Scientist: The target is a NIPSNAP domain-containing protein from Pseudomonadota: MIGVGRSAQIIGDPQAAMAFAASMTEHIKGWPGVQRATCWASLAGATGTVAWWLEMTDLAAFEALNTAIASDKTYWAKVTEARDKGYFAPQSFHDNLMRQVA

The starting antibody Fv is: VH: QVQLVQSGAEVKKPGESLKISCKGSGYTFTNYWIGWVRQKPGKGLEWVGIIHLGGSYKRYSPSFQGLVTFSADKSSSTAYLQWSSLQASDTAIYYCARISPHGDDGGRAVWGQGTTVTVSS VL: QSVLTQPPSASGTPGQRVTISCSGGSSNIGDFGVNWYQQLPATAPKLLIYNDDERPSGVSDRFSGSKSGTSASLAISGLQSVDEADYFCAARDSSSEDLLFGGGTKLTVL

The two are predicted to dock like this:
Amino acid sequence: MIGVGRSAQIIGDPQAAMAFAASMTEHIKGWPGVQRATCWASLAGATGTVAWWLEMTDLAAFEALNTAIASDKTYWAKVTEARDKGYFAPQSFHDNLMRQVA
Amino acid sequence: QVQLVQSGAEVKKPGESLKISCKGSGYTFTNYWIGWVRQKPGKGLEWVGIIHLGGSYKRYSPSFQGLVTFSADKSSSTAYLQWSSLQASDTAIYYCARISPHGDDGGRAVWGQGTTVTVSS
Amino acid sequence: QSVLTQPPSASGTPGQRVTISCSGGSSNIGDFGVNWYQQLPATAPKLLIYNDDERPSGVSDRFSGSKSGTSASLAISGLQSVDEADYFCAARDSSSEDLLFGGGTKLTVL
């Protein structure tokens, strides 16, 4: 099992940013090779943090998706919306690729 | 124009091997997956599984696990469905379909014309 | 038997509205968008509706889809003889990566 994480800081309207995050989560949940997709908002600590977490079958699934994502027009339209609406701080995006230990 | 062209009809005997093809054109193959669908005579559609044309990612429906093998040739933009030992119950039309990253196959799905496989003694 | 249940047949006369149902569960239709396919005799399936109610470019607006809970419906208005075909619903399953198909509905135009 491979875990794919992305986090970002909300800088725009929090309600709109979270609605966008939910919409993106529903979209990426349907990608081939994605077994689970969730989105989390900080409750304490780094306030305003949103984190997406994907569980993928293996590195082959991740490699296939990473190559094929260029043709996902809906995904890129959502990315453009987030940028144009200013939902997240551009320099706050952090990505992690992790393997399952337990 | 995006197209999937499948190999011609096959007539085989039980126990024989078979490899059928699905050749894509008009798009970047590594940006998509190929799904395989079986339709037995007079029956509905059954999901066989999915392969990425890079060849590393494959997922078989549980009903087909161990019965078929997926492969791909990236240089010829061709996906393959293969049996090592055909059975009469494999008699069907086999379709390939292009699967987009959207996961729901919306208006972007493209189907091949199908390959008829007949297995009889 | 199919996890997605469709009536095996439906019929109507030219100009009428016909609906075709597709019943599933929370782990498929409840969680994922429903696609509808038309299959004319001896041809590959053609996508009519995706994501419950969206039409691809080039599909007539006589075709519409809807979903309520774990049940989906395809409606064909202004029925024409060329609509005589098999119709299949499809949805992904959350417990697997498999695409599920309904058993199909044979539409006869009387």

Colleague: All structures and binding outcomes here are computed predictions, not assay results.

Scientist: Is H:W33Y with L:S96G favourable for binding?

Colleague: Numbering each chain sequentially, with H: for heavy, L: for light and target residues unprefixed, H:Trp33 rests against Pro32, Ala64, Leu65 and Ala68; L:Ser96 has no steady partner. The pair is predicted to be strongly unfavourable. No reliable pose emerges to explain why, and the start remains the incumbent.

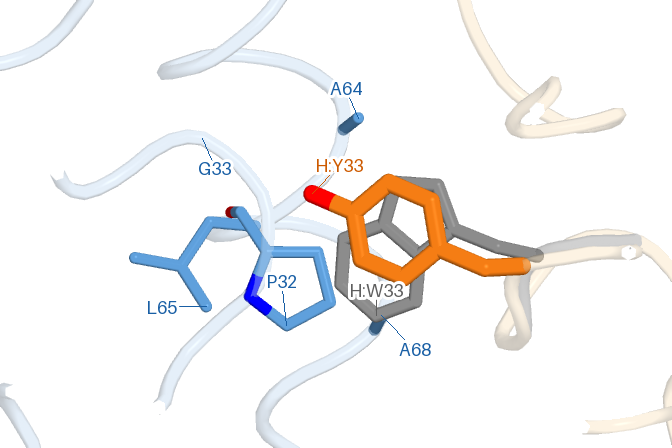
H:W33Y overlaid on the earlier pose near Pro32, Ala64, Leu65 and Ala68, with the old side chain gray, the new orange and the target blue. Each close-up shows one of several predicted models, with close polar atoms joined by dashes; some don't hold up in repeat predictions, and the text doesn't count them.

Scientist: Which way do L:F32Y and L:R92K move binding?

Colleague: L:Phe32 touches Lys29, and L:Arg92 hydrogen-bonds to the Lys29 and Val34 backbone. Predicted binding rises, and both substitutions are kept. L:Tyr32 still touches Lys29, L:Lys92 bonds to the Lys29 and Trp31 backbone, L:Asp31's backbone bonds to Lys29, and H:Tyr57 reaches Ala64. Lysine may suit these backbone carbonyls, though neither substitution is isolated.

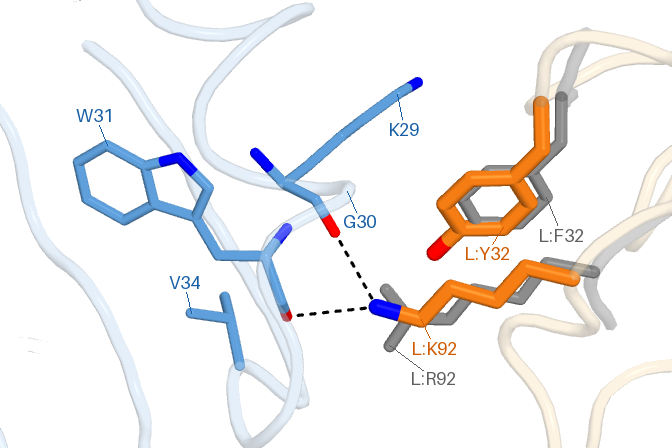
L:R92K and L:F32Y beside Lys29, Trp31 and Val34.

Scientist: How does a candidate with H:Y57L, H:R59S and H:D104Q compare?

Colleague: H:Tyr57 covers Gly33, Ala60, Ala61 and Ala64; H:Arg59 touches Thr57 and salt-bridges Asp58; H:Asp104 makes no lasting contact. Predicted affinity falls far short, with no dependable pose. Losing the ring and salt bridge may be responsible.

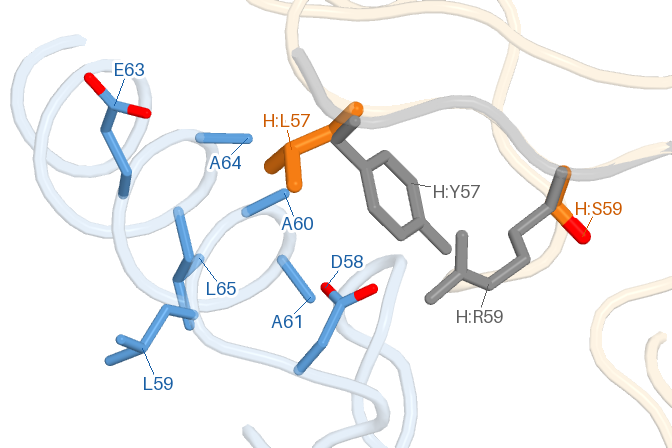
H:Y57L and H:R59S overlaid near Asp58, Ala60, Ala61 and Ala64.

Scientist: Would H:H102S with H:G103K compromise the hold?

Colleague: H:His102 lies against His27, Asp72 and Thr74, while H:Gly103 has no regular partner. Yes, the modelled hold suffers badly. The binder cannot be placed confidently, leaving the cause unclear.

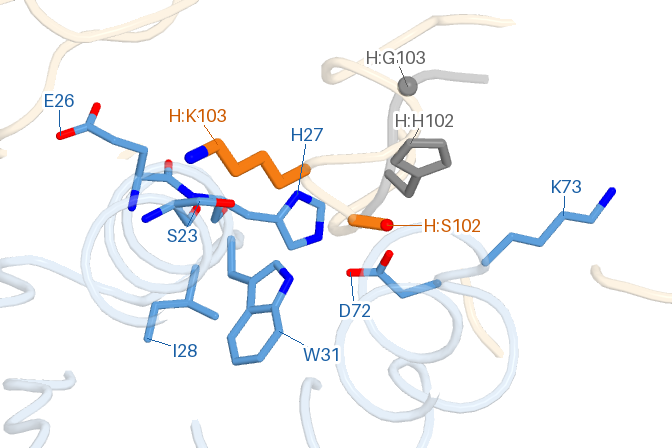
H:H102S and H:G103K overlaid near His27, Trp31 and Asp72.

Scientist: Are H:H52F, H:H102S, L:P56A and L:S96G favourable together?

Colleague: H:His52 meets Ala64 and Thr67, H:His102 meets His27, Asp72 and Thr74, and neither light-chain residue engages steadily. The prediction is favourable, making this the incumbent. H:Phe52 keeps the same partners, H:Ser102 only grazes its own, and L:Ala56 stays uninvolved. L:Gly96 brushes Val34 and Gln35, L:Tyr32 bonds to the Gln35 backbone, and H:Tyr57 leaves Ala64. Phenylalanine may suit the alanine-rich helix, and glycine may let its loop settle, but their shares are unknown.

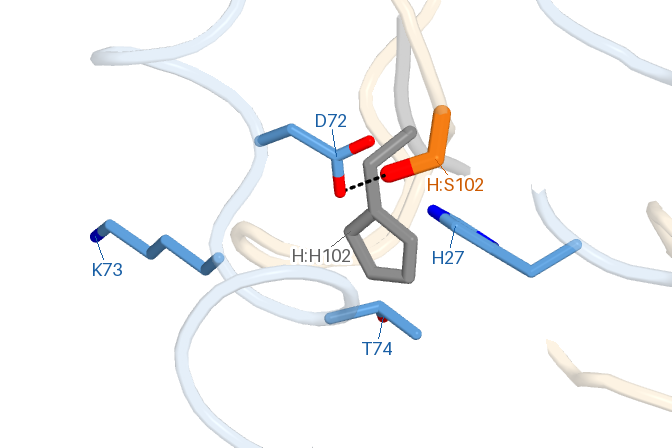
H:H102S beside His27, Asp72 and Thr74.

Scientist: In what direction do L:D31E and L:G96T take binding?

Colleague: L:Asp31 skims Lys29, and L:Gly96 skims Val34 and Gln35. Computed binding drops sharply. L:Glu31 still skims Lys29, but L:Thr96 disengages. Although H:Tyr57 gains Gly33, H:Trp33 loses Leu65, L:Lys92 loses Gly30 and L:Tyr32 loses its Gln35 bond, suggesting that added bulk shifts the loops.

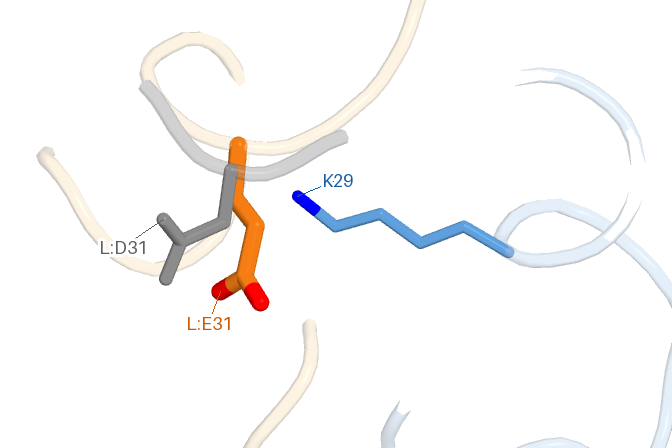
L:D31E beside Lys29.

Scientist: How does H:S102V with L:E97R measure up against the incumbent?

Colleague: H:Ser102 grazes His27, Asp72 and Thr74; L:Glu97 hydrogen-bonds to Gln35 and Thr57. Expected affinity is much lower, and the pose is uncertain. Arginine cannot accept hydrogen bonds as glutamate does, which may contribute.

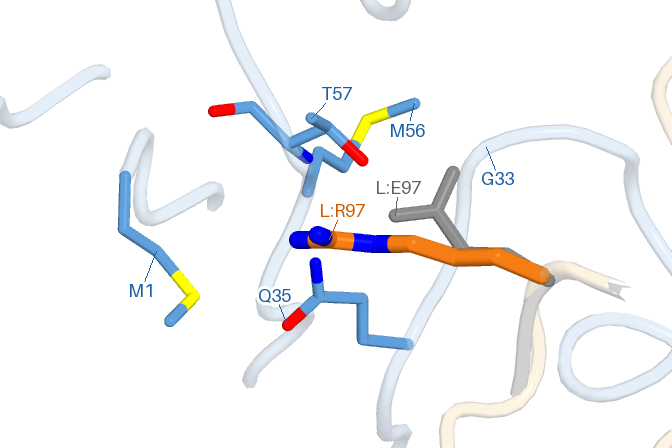
L:E97R overlaid near Gln35 and Thr57.

Scientist: Would H:P101R and L:G96R loosen the grip?

Colleague: H:Pro101 nestles against Trp31, Ala68 and Asp72; L:Gly96 brushes Val34 and Gln35. Yes, the predicted grip weakens. H:Arg101 only skims Glu26, His27, Gly30, Trp31 and Asp72, and L:Arg96 finds no steady partner. Losing proline's snug fit and L:Tyr32's bond to Gln35 may outweigh new hydrogen bonds from H:Asn31 and H:Tyr57.

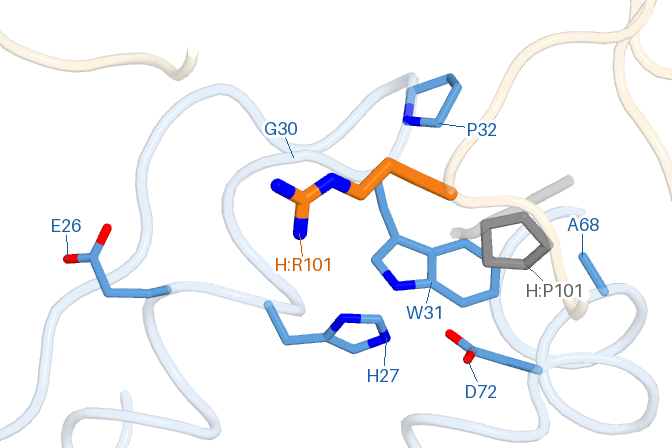
H:P101R beside His27, Trp31, Ala68 and Asp72.

Scientist: Is combining H:G55D, H:S56E, H:P101V and L:S95N favourable?

Colleague: H:Gly55, H:Ser56 and L:Ser95 lightly touch Glu63, Ala60 and Gln35 respectively; H:Pro101 sits on Trp31, Ala68 and Asp72. The prediction is very unfavourable, without a trustworthy pose. Added negative charge near Glu63 or the loss of proline's rigidity could be the cause.

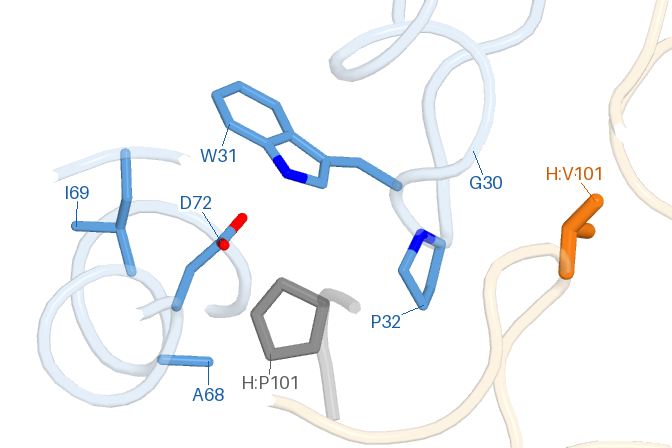
H:P101V overlaid near Trp31, Ala68 and Asp72.

Scientist: Where does binding go with H:W33L, H:I50F, H:P101R and L:K92L?

Colleague: H:Trp33 spans Pro32, Ala64, Leu65 and Ala68, H:Ile50 meets Pro32, and H:Pro101 occupies its Trp31 site. L:Lys92 bonds to the backbone of Lys29, Trp31 and Val34. Modelled binding goes steeply down, with no convincing pose. Leucine cannot make lysine's side-chain bonds, though disturbed packing could matter as much.

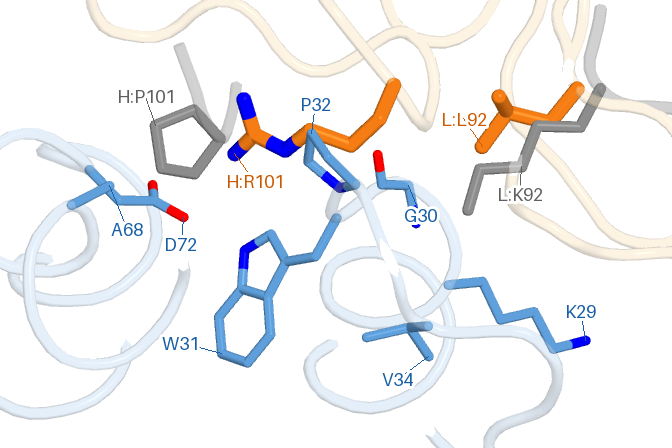
H:P101R and L:K92L overlaid near Lys29, Trp31, Val34 and Asp72.

Scientist: How does the candidate carrying H:Y32S, H:F52Y and L:E97L compare?

Colleague: H:Tyr32 hydrogen-bonds to Ser71, H:Phe52 contacts Ala64 and Thr67, and L:Glu97 bonds to Gln35 and Thr57. It trails far behind in predicted affinity and lacks a reliable pose. Serine may be too short to reach Ser71, and leucine offers no polar group to replace glutamate's.

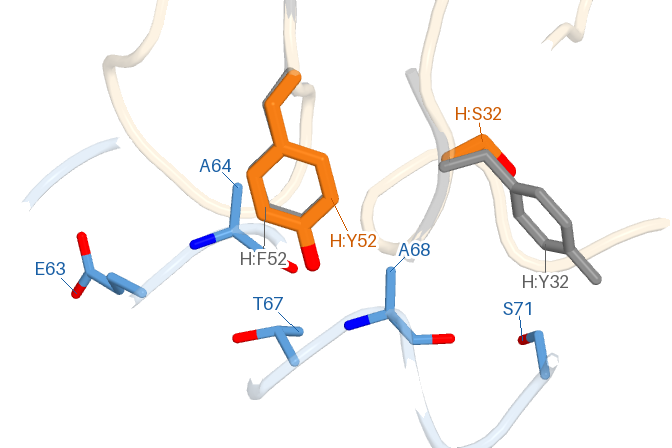
H:F52Y and H:Y32S overlaid near Ala64, Thr67 and Ser71.

Scientist: Would H:F52Y, H:P101F, H:D104E and L:G96T compromise binding?

Colleague: H:Phe52 lies on Ala64 and Thr67, and H:Pro101 on Trp31, Ala68 and Asp72. H:Asp104 is unengaged, and L:Gly96 grazes Val34 and Gln35. Yes, severely, by prediction. Crowding from larger side chains is plausible, but no dependable pose shows it.

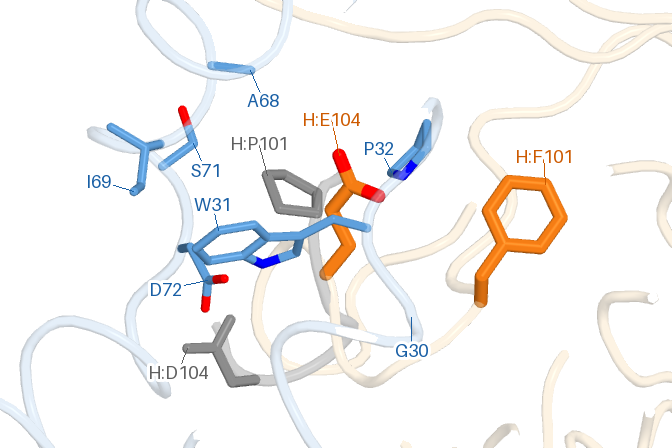
H:P101F and H:D104E overlaid near Trp31, Ala68 and Asp72.

Scientist: Are H:S102D, H:D105F and L:G96S favourable or unfavourable?

Colleague: The existing contacts are faint: H:Ser102 with His27, Asp72 and Thr74, H:Asp105 with Lys73, and L:Gly96 with Val34 and Gln35. The computed effect is highly unfavourable. H:Asp102 presses against His27 and Asp72, probably repelling the latter. H:Phe105 and L:Ser96 make no lasting contact, and packing is lost at Ser71, Leu65 and Trp31, despite gains elsewhere.

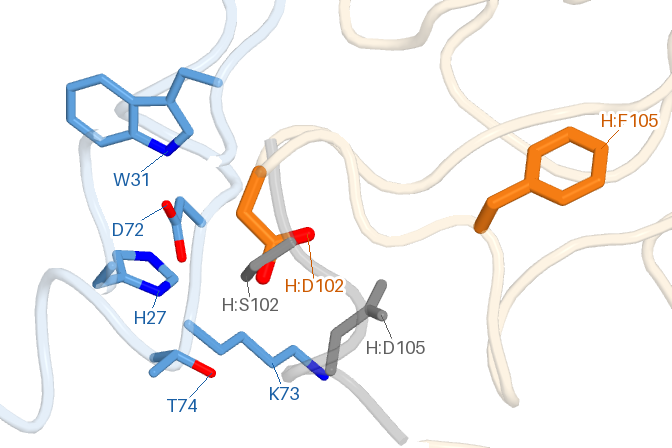
H:S102D and H:D105F beside His27, Asp72 and Lys73.

Scientist: Which way do H:W33Y, H:L53P and H:G103K move binding?

Colleague: H:Trp33 covers Pro32, Ala64, Leu65 and Ala68; the others have no steady partners. Predicted binding goes up, giving a new incumbent. H:Tyr33 retains Pro32, Ala64 and Ala68 and hydrogen-bonds to the Leu65 backbone. H:Pro53 stays unengaged, H:Lys103 brushes Gly30, H:Phe52 gains Ala68 and H:Tyr57 regains Ala64. The added bond and packing may help, but H:W33Y and H:G103K also appear in earlier losing candidates, so context seems to matter.

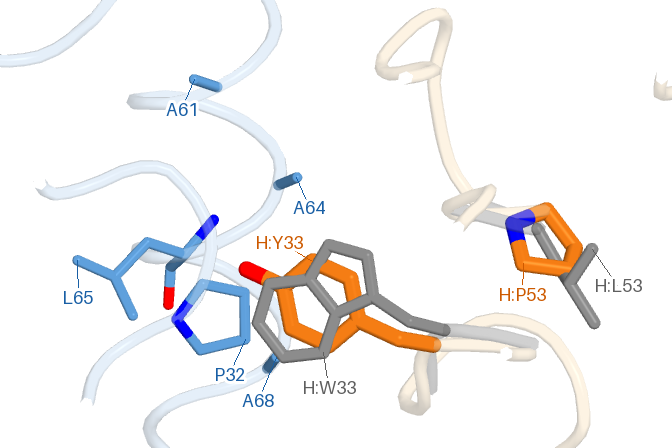
H:W33Y and H:L53P beside Pro32, Ala64, Leu65 and Ala68.

Scientist: How does H:S102H with L:S95N compare with that incumbent?

Colleague: H:Ser102 now rests on Asp72, and L:Ser95 grazes Gln35. Predicted affinity falls far below it. H:His102 meets His27, Asp72 and Thr74, while L:Asn95 skims Val34 and Gln35. These broader contacts do not explain the loss.

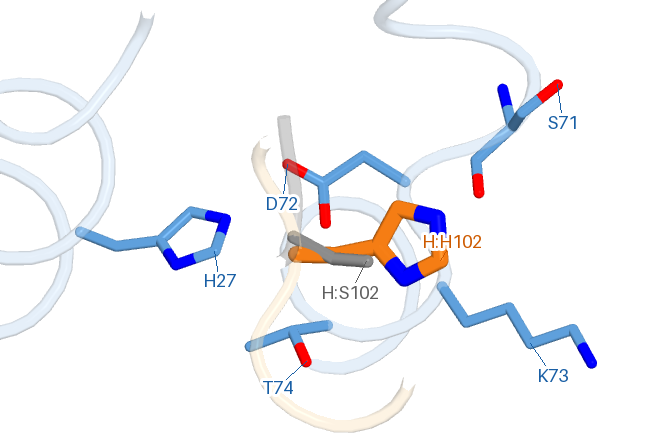
H:S102H beside His27, Asp72 and Thr74.

Scientist: Would H:Y33W, H:I99V and L:G96T weaken the hold?

Colleague: H:Tyr33 contacts Pro32, Ala64 and Ala68 and bonds to Leu65; H:Ile99 brushes Pro32, and L:Gly96 brushes Val34 and Gln35. Yes, the expected hold is much weaker, with the pose unresolved. Losing tyrosine's hydroxyl or glycine's flexibility may contribute.

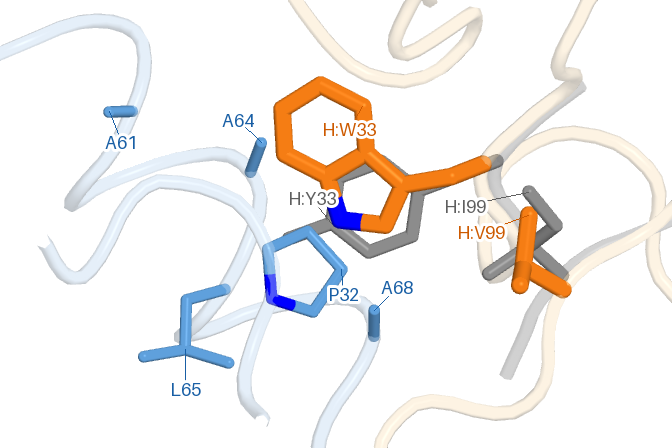
H:Y33W and H:I99V overlaid near Pro32, Leu65 and Ala68.

Scientist: Which design is best overall?

Colleague: The one carrying H:W33Y, H:H52F, H:L53P, H:H102S, H:G103K, L:F32Y, L:P56A, L:R92K and L:S96G. It has a confidently modelled interface and is predicted to bind far better than the start.

Its sequence is: VH: QVQLVQSGAEVKKPGESLKISCKGSGYTFTNYYIGWVRQKPGKGLEWVGIIFPGGSYKRYSPSFQGLVTFSADKSSSTAYLQWSSLQASDTAIYYCARISPSKDDGGRAVWGQGTTVTVSS VL: QSVLTQPPSASGTPGQRVTISCSGGSSNIGDYGVNWYQQLPATAPKLLIYNDDERASGVSDRFSGSKSGTSASLAISGLQSVDEADYFCAAKDSSGEDLLFGGGTKLTVL

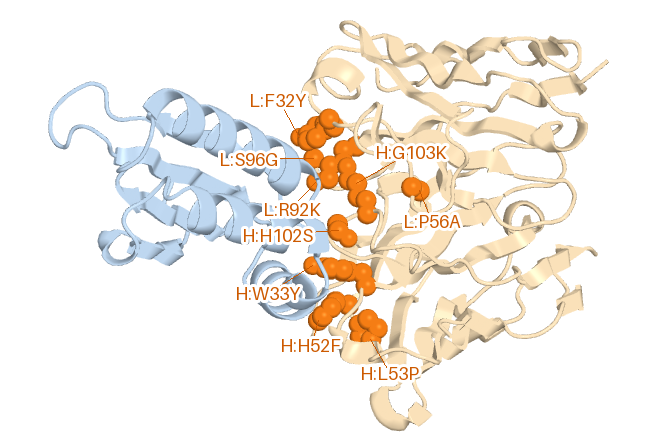
The final complex, with the target pale blue, the binder pale orange and side chains differing from the start as orange spheres.

Scientist: What does this target want from a binder?

Colleague: The predictions favour aromatic side chains at H:32, H:33, H:52 and H:57 along the alanine-rich helical surface from Ala60 to Ser71, with H:Ile50 on Pro32 and compact H:Pro101 against Trp31 and Ala68. On the light chain they favour hydrogen-bonding groups: L:Lys92 for the Lys29, Trp31 and Val34 backbone, L:Tyr32 for the Gln35 backbone, and L:Glu97 for Gln35 and Thr57. Small residues, serine at H:102 and glycine at L:96, appear to suit this combination.

They disfavour an acid beside Asp72, bulk at H:101 or L:96, and removing the light chain's hydrogen bonds or the H:Tyr57 and H:Arg59 pair. Every candidate combines substitutions, so each preference is an inference that may depend on the surrounding residues.